# Nanobody edits against a rhodanese-like domain-containing protein

Target, a rhodanese-like domain-containing protein from Bacteroidota: MDHCEIPRWQMIKSTLNNLSFDDFVKGCQSDSESVCLDVRTKEEYDGWHLPSAINLNYLSNTLADDLEKLSKNKTHYVYCRTSRRSLRICQLLKNMGFKKVFHLEDGVKDHIGG

Starting nanobody, numbered sequentially along the chain: QVQLVESGGGLVQAGGSLRLSCVVSGSTSGVLEMGWYRQAPGKQRELVAAITRSGIPAYVDSVKGRFTISKDNAKKTVYLQMNSLKPEDTADYFCNLVRLRRGLERVWGQGTQVTVSS

Structure prediction before any mutation:
């Protein structure tokens, strides 16, 4: 029962490049060659999303195919509402060999304007 | 192939207005988003505003309330209405298109210069 007291998601998070909201947004907006991924549902994205973010829904049947279309040499910034979906996407991208992946710590839940 | 052609830049007094246009030629299959970026001398190209395929706009904080992005699907044109212009808005403005087909593709126009005099 070695993992009972430490949630799996906290272990995953410790291996990632986690950014605060302000640093995450600055990175996305100041680097036109980067990719900002909103892995929430289409409905969440259509209601509000970070400028320049593209939607690759975590629950989509085509998610794996869409991730394979991304360039591994570009910087990727990944977020969702609370961070649970984005943590798993960041880990997957790392395992696929992506060079620079940043995760939005705590998601966008406290920043949704719409 | 897809190409983007910007127009509408120029010299304008502070407080004035300009409307930029970006005409899309070629296939728009797989387009996720279009937007406007700008680059001041000595600075990196940075986002200004974006609009999704379905027409949902998003803006960076520095232009909210002053700039409006919109599109006309019949004319395959994306617009940036810039009101209450400030000298710090002086930059080359670039239209951008992002699409996902066989890969993620980002396409840029040639740019149009906006100069705001004080």
């Amino acid at each position: 029962m070695d993992h009972c007291e430490i949630p799996r998601w906290q272990m995953i998070k410790s291996t990632l490049n986690n950014l605060s909201f302000d640093d995450f947004v600055k990175g996305c907006q100041s680097d036109s060659e980067s990719v900002c991924l909103d892995v929430r549902t289409k409905e969440e994205y259509d209601g509000w999303h970070l400028p320049s973010a593209i939607n690759l829904n975590y629950l989509s049947n085509t998610l794996a195919d869409d991730l394979e279309k991304l360039s591994k040499n570009k910087t990727h910034y990944v977020y969702c509402r609370t961070s649970r979906r984005s943590l798993r996407i960041c880990q997957l991208l790392k395992n696929m060999g992506f060079k620079k992946v940043f995760h939005l710590e705590d998601g966008v839940k406290d920043h949704i304007g719409g | 192939q897809v190409q983007l052609v910007e127009s509408g830049g120029g010299l304008v007094q502070a407080g004035g207005s300009l409307r930029l246009s970006c005409v899309v030629s070629g296939s728009t299959s797989g387009v996720l988003e279009m937007g406007w970026y700008r680059q001041a001398p000595g600075k990196q190209r940075e986002l200004v505003a974006a609009i999704t395929r379905s027409g949902i706009p998003a803006y960076v904080d520095s232009v909210k309330g002053r700039f409006t992005i919109s599109k006309d699907n019949a004319k395959k044109t994306v617009y940036l209405q810039m009101n209450s212009l400030k000298p710090e808005d002086t930059a080359d403005y670039f239209c951008n298109l992002v699409r996902l087909r066989r890969g993620l593709e980002r396409v840029w126009g040639q740019g149009t210069q906006v100069t705001v005099s004080s």

All structures and binding outcomes were computed, with no measurements behind them.

## Contacts across the three CDRs

Mutant 1 combined threonine 52 to phenylalanine (CDR2) with arginine 102 to leucine (CDR3). Thr52 had packed against target Tyr45, and Arg102 had grazed target Lys69. Relative to the starting baseline, predicted binding deteriorated sharply. No reliable pose emerged to explain why.

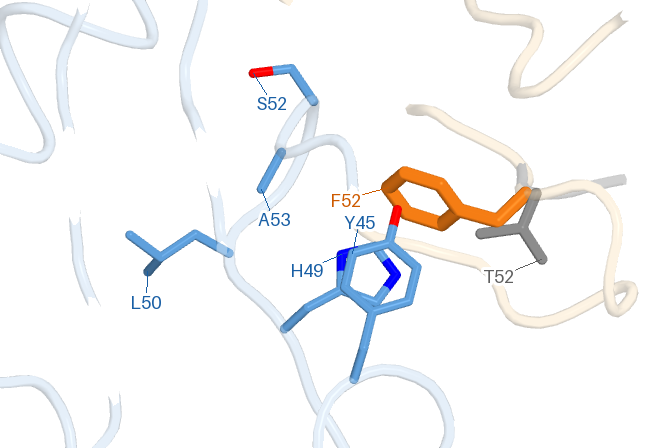
Threonine 52 to phenylalanine, overlaid on the earlier pose near target Tyr45 and His49 (old side chain gray, new orange, target blue). In every panel, a dashed line is a polar contact in that particular model; the text goes by what most predictions agree on, which may be fewer bonds.

Mutant 2 changed serine 54 to leucine (CDR2) and glycine 103 to leucine (CDR3). The original residues had brushed target Asp46 and Lys69, respectively. When introduced into this binder, the edits greatly impaired predicted binding. The pose was uncertain; either site may have lacked room for leucine.

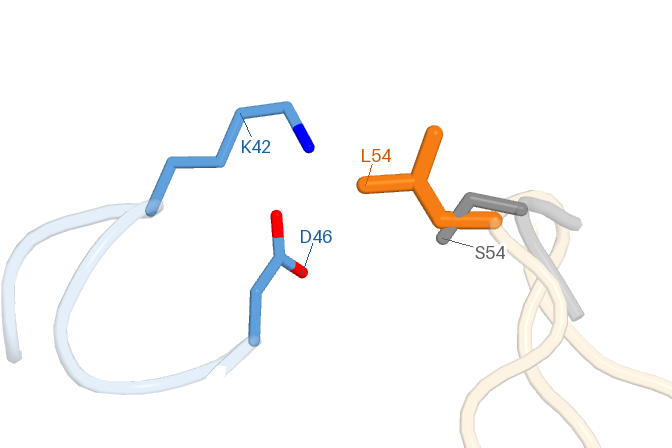
Serine 54 to leucine, overlaid on the earlier pose near target Lys42 and Asp46.

Mutant 3 paired glutamate 33 to isoleucine (CDR1) with arginine 106 to lysine (CDR3). Glu33 had rested against target Ser52, while Arg106 had hydrogen-bonded to the target backbone at Ser32 and Ser34. Our model suggested that the pair greatly enhanced recognition, and it became the baseline. Lys106 kept both bonds, and Ile33 lightly touched target Tyr45, His49 and Pro51 through Ile54. Removing a charge beside this partly nonpolar patch may have helped, although neither edit was tested alone.

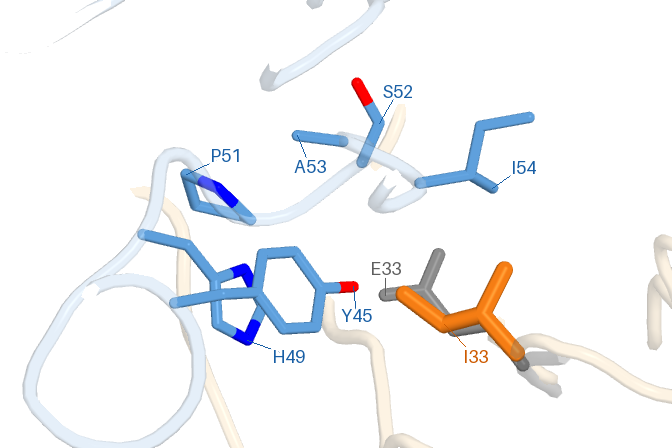
Glutamate 33 to isoleucine near target Tyr45, His49 and Pro51 through Ile54.

Mutant 4 changed isoleucine 33 to valine and leucine 104 to glutamine (CDR3). Ile33 had skimmed that patch; Leu104 had packed against target Val35, Ile54 and Leu70 and shared a backbone hydrogen bond with target Lys69. Predicted binding after these edits deteriorated severely. Gln104 held no stable contact, and binder Arg101 lost its backbone bond to target Lys69, although binder Val98 reached target Ile54. A polar amide probably suited the hydrophobic cluster poorly.

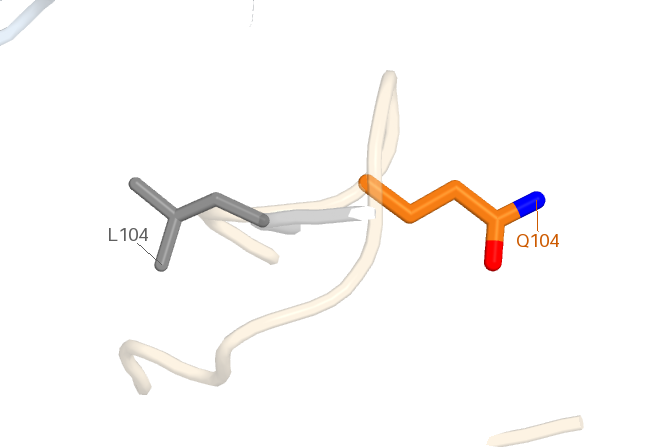
Leucine 104 to glutamine, with the old binder overlaid on the new pose and no target residue close enough to draw.

Mutant 5 carried alanine 58 to asparagine and tyrosine 59 to valine, both in CDR2. Ala58 had packed against target Pro51, which binder Tyr59 only grazed. This variant was expected to bind far less avidly than the baseline. The nanobody docked differently, with its Asn58 bonding to the backbone of target Asn95 and contacting target Met96 and Gly97. Asparagine may have fitted the original site poorly.

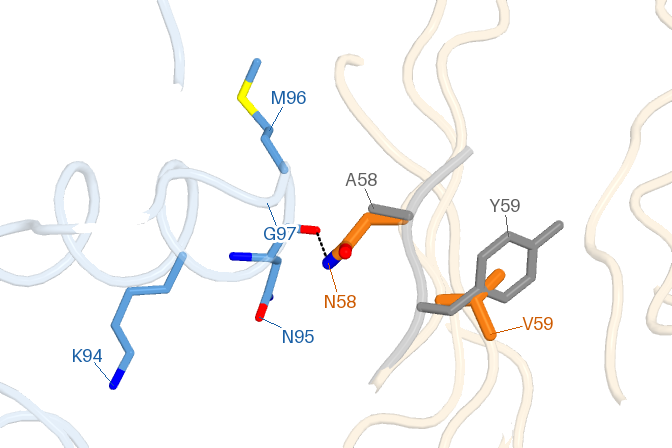
Alanine 58 to asparagine and tyrosine 59 to valine near target Lys94 through Gly97, with the old binder overlaid on the new pose.

## CDR3 beside target Asp66 and Lys69

Mutant 6 combined leucine 100 to arginine with lysine 106 to arginine. Leu100 had lain against target Asp66 and Lys69, and Lys106 had bonded to target Ser32 and Ser34. Relative to the baseline, computed binding deteriorated sharply. Arg106 kept those bonds and Arg100 formed a salt bridge with target Asp66, but binder Arg101 and Leu104 lost their backbone bonds to target Lys69. Forming the ion pair may have displaced the loop.

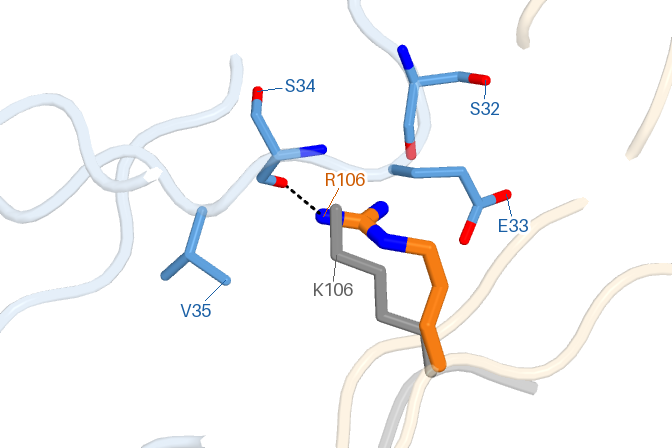
Lysine 106 to arginine beside target Ser32 through Val35.

Mutant 7 paired leucine 100 to arginine with arginine 101 to glycine. Leu100 had contacted target Asp66 and Lys69, and the Arg101 backbone had bonded to the latter. Once introduced, the edits severely impaired predicted binding. No dependable pose resulted; lost leucine packing or added loop flexibility could have contributed.

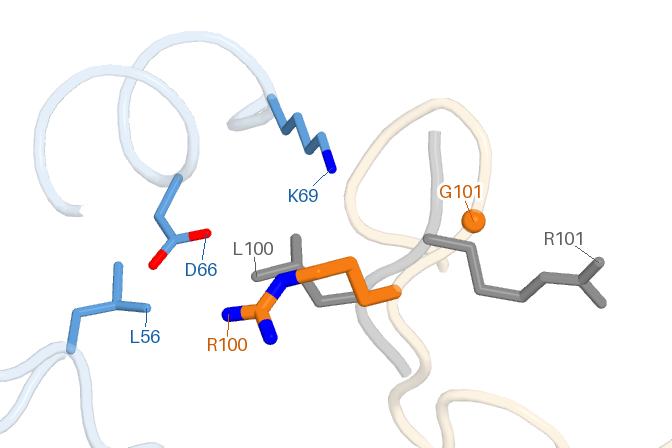
Leucine 100 to arginine and arginine 101 to glycine near target Leu56, Asp66 and Lys69.

## The target's Tyr45 to Ile54 stretch and the CDR3 contacts

Mutant 8 changed threonine 52 to asparagine and arginine 102 to tyrosine. Thr52 had packed against target Tyr45 and His49, while Arg102 had brushed target Lys69. Our model suggested that these edits enhanced recognition, and both entered the baseline. Asn52 still met target Tyr45 and hydrogen-bonded to target Asp46 and His49. Binder Ser54 gained bonds to target Lys42 and Asp46, and binder Val98 packed against target Ile54. Tyr102 remained peripheral, so the polar network offered a plausible explanation, though the edits were not separated.

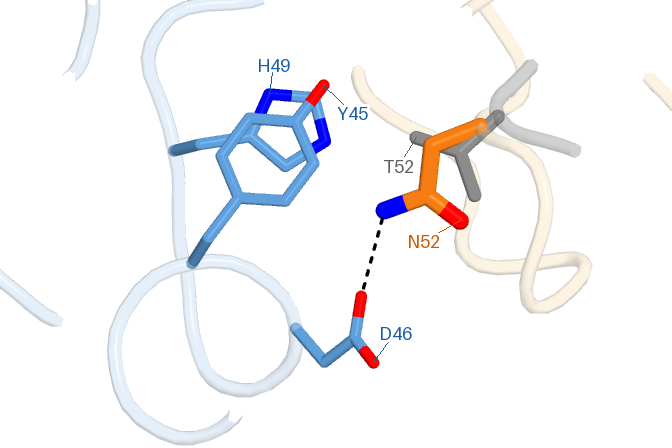
Threonine 52 to asparagine beside target Tyr45, Asp46 and His49.

Mutant 9 combined leucine 32 to tyrosine (CDR1) with leucine 100 to glycine. Leu32 had contacted target Ile54, and Leu100 target Asp66 and Lys69. Modelled binding after these edits deteriorated greatly. Neither replacement kept a persistent contact, and bonds from binder Asn52 to target Asp46 and binder Arg101 to target Lys69 disappeared. Losing leucine packing probably loosened the wider interface.

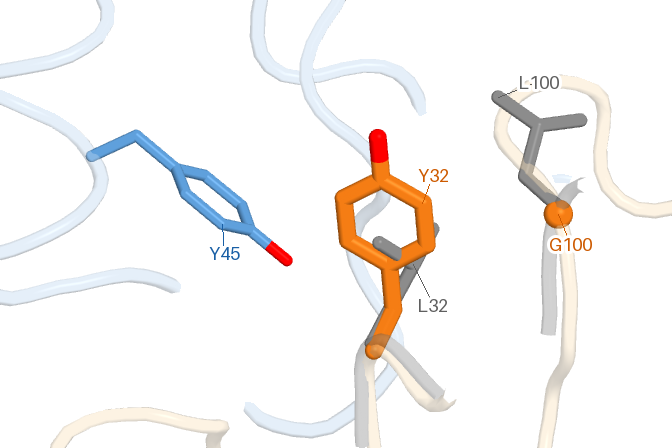
Leucine 32 to tyrosine and leucine 100 to glycine, with target Tyr45 drawn and the old binder overlaid on the new pose.

Mutant 10 carried alanine 50 to glycine and alanine 58 to tyrosine in CDR2. Both alanines had met target Pro51, the first only lightly. The variant was predicted to bind far less avidly than the baseline. Tyr58 packed against target His49, Pro51 and Ser52 and bonded to the serine's backbone, but binder framework residues Leu47 and Val60 lost their backbone bond and packing, respectively, with target Gln29. The large ring may have levered the framework away.

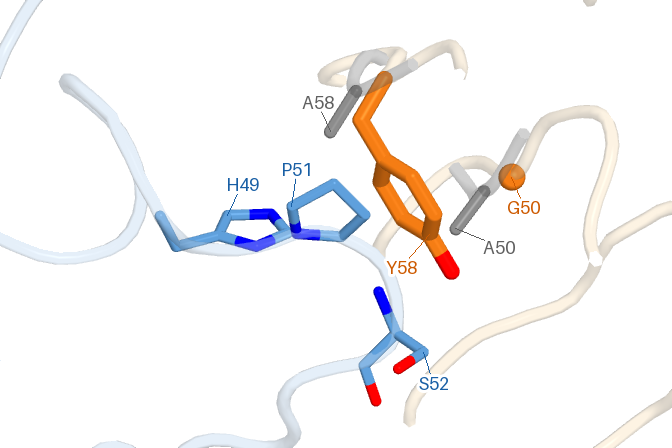
Alanine 50 to glycine and alanine 58 to tyrosine near target His49, Pro51 and Ser52.

Mutant 11 paired alanine 50 to serine with leucine 104 to proline. Ala50 had grazed target Pro51, and Leu104 had occupied the hydrophobic cluster. Against the baseline, predicted binding deteriorated steeply. Ser50 bonded to the target Pro51 backbone, but Pro104 lost target Val35 and the bond to target Lys69. Binder Asn52 and Arg101 each lost a bond too. Proline lacks a backbone amide hydrogen, which plausibly undermined the loop's attachment.

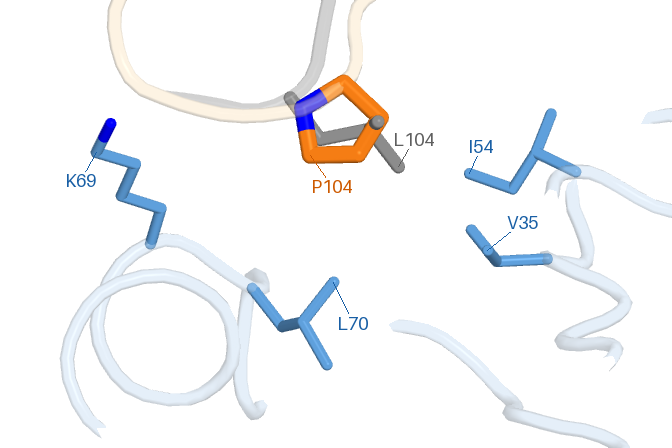
Leucine 104 to proline near target Val35, Ile54, Lys69 and Leu70.

Mutant 12 changed isoleucine 33 to valine and leucine 100 to phenylalanine. Ile33 had skimmed the patch around target Ala53, and Leu100 had rested against target Asp66 and Lys69. In this binder, the edits strongly impaired computed binding. Val33 no longer brushed target His49 or Pro51. Phe100 additionally reached target Leu56 and Leu70, yet binder Leu104 lost its backbone bond, suggesting that the extra bulk shifted CDR3.

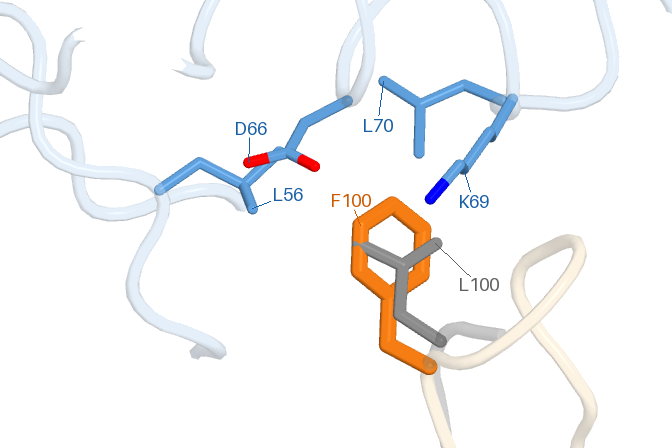
Leucine 100 to phenylalanine near target Leu56, Asp66, Lys69 and Leu70.

Mutant 13 combined tyrosine 59 to valine with tyrosine 102 to phenylalanine. The tyrosines had lightly touched target Pro51 and Lys69, respectively. Our model suggested that recognition was essentially unaffected, and the baseline was kept. Both replacements stayed marginal, while binder Ile33 settled against target Ser52 and Ile54. This tolerance of Val59 pointed to Asn58 as the likelier problem in mutant 5.

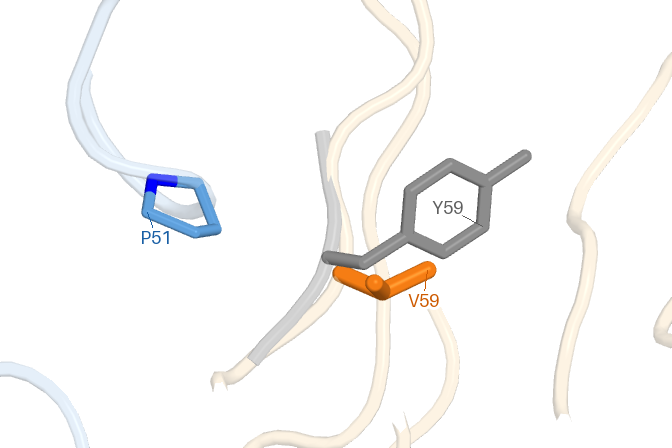
Tyrosine 59 to valine beside target Pro51.

## The CDR2 polar network and the hydrophobic cluster

Mutant 14 carried asparagine 52 to histidine and alanine 58 to arginine. Asn52 had engaged target Tyr45, Asp46 and His49, and Ala58 target Pro51. Predicted binding after these edits deteriorated. Arg58 bonded to the target backbone at Gly47 and His49, but His52 kept only its packing against target Tyr45, and binder Ser54 lost both bonds. The new contacts apparently did not compensate for the disrupted network.

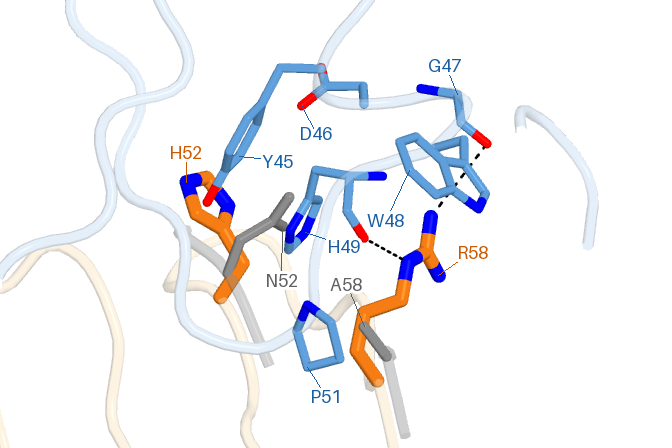
Asparagine 52 to histidine and alanine 58 to arginine near target Tyr45 through His49 and Pro51.

Mutant 15 paired asparagine 52 to aspartate with leucine 104 to phenylalanine. Asn52 had bonded to target Asp46 and His49, and Leu104 had filled the hydrophobic cluster. This variant was expected to bind much less avidly than the baseline. Its pose was unresolved, leaving repulsion from target Asp46 and crowding of the cluster as conjectures.

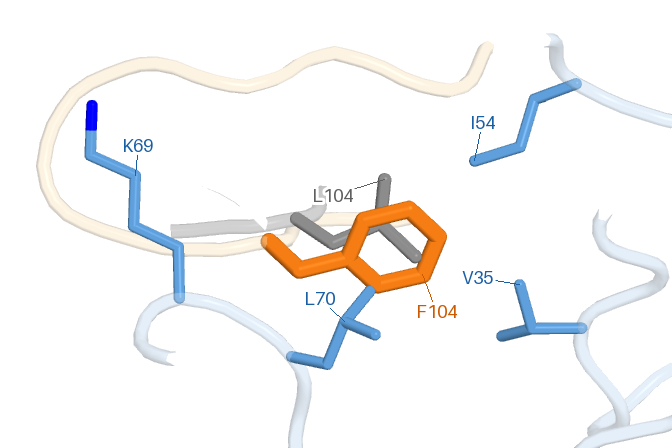
Leucine 104 to phenylalanine near target Val35, Ile54, Lys69 and Leu70.

Mutant 16 changed isoleucine 56 to leucine (CDR2) and leucine 104 to isoleucine. Ile56 had contacted target Asp46, and Leu104 target Val35, Ile54 and Leu70. Relative to the baseline, modelled binding deteriorated. Leu56 kept its contact and Ile104 its backbone bond, but the latter no longer packed against target Ile54, and binder Ser54 lost its bond to target Lys42. Even side-chain branching appeared to matter at one or both sites.

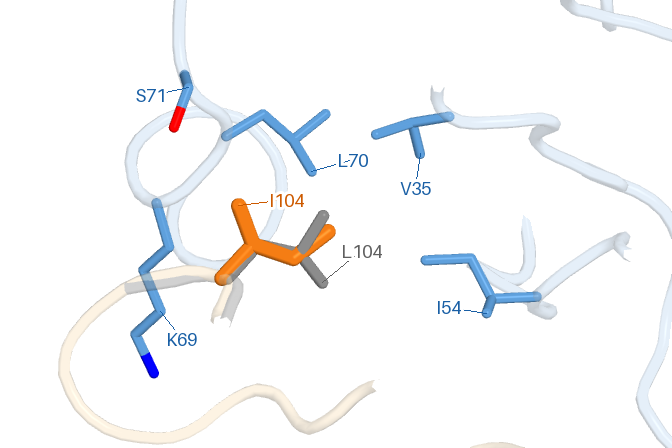
Leucine 104 to isoleucine near target Val35, Ile54, Lys69 and Leu70.

## The whole interface

Mutant 8 was the best design, predicted to bind far better than the start and with a confidently modelled interface. It carried glutamate 33 to isoleucine, threonine 52 to asparagine, arginine 102 to tyrosine and arginine 106 to lysine.

Final nanobody: QVQLVESGGGLVQAGGSLRLSCVVSGSTSGVLIMGWYRQAPGKQRELVAAINRSGIPAYVDSVKGRFTISKDNAKKTVYLQMNSLKPEDTADYFCNLVRLRYGLEKVWGQGTQVTVSS

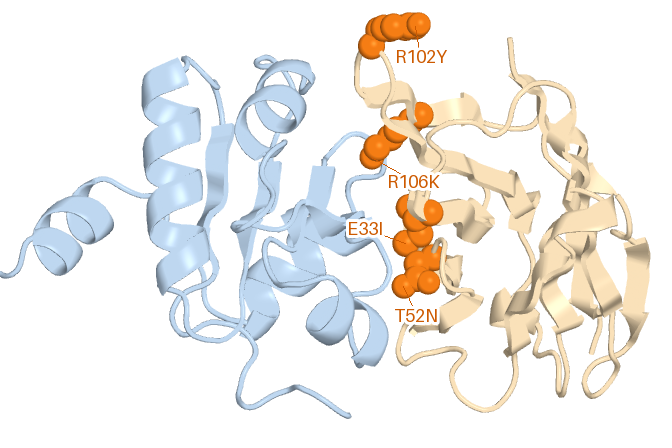
The final complex, with the target pale blue, the binder pale orange and side chains differing from the start as orange spheres.

Although paired edits left individual contributions uncertain, the predictions favored leucines at binder positions 32, 100 and 104, covering target Val35, Ile54, Asp66, Lys69 and Leu70, with CDR3 backbone bonds to target Lys69 intact. In CDR2 they favored compact, neutral hydrogen-bonding residues, Asn52 and Ser54, facing target Lys42, Asp46 and His49. They also preferred nonpolar Ile33, small Ala58 and Lys106 on the binder, with the framework seated against target Gln29 and Ser32. Binder positions 59 and 102 tolerated change. The predictions argued against enlarging binder position 58, replacing those leucines, or gaining side-chain contacts at the expense of existing backbone hydrogen bonds.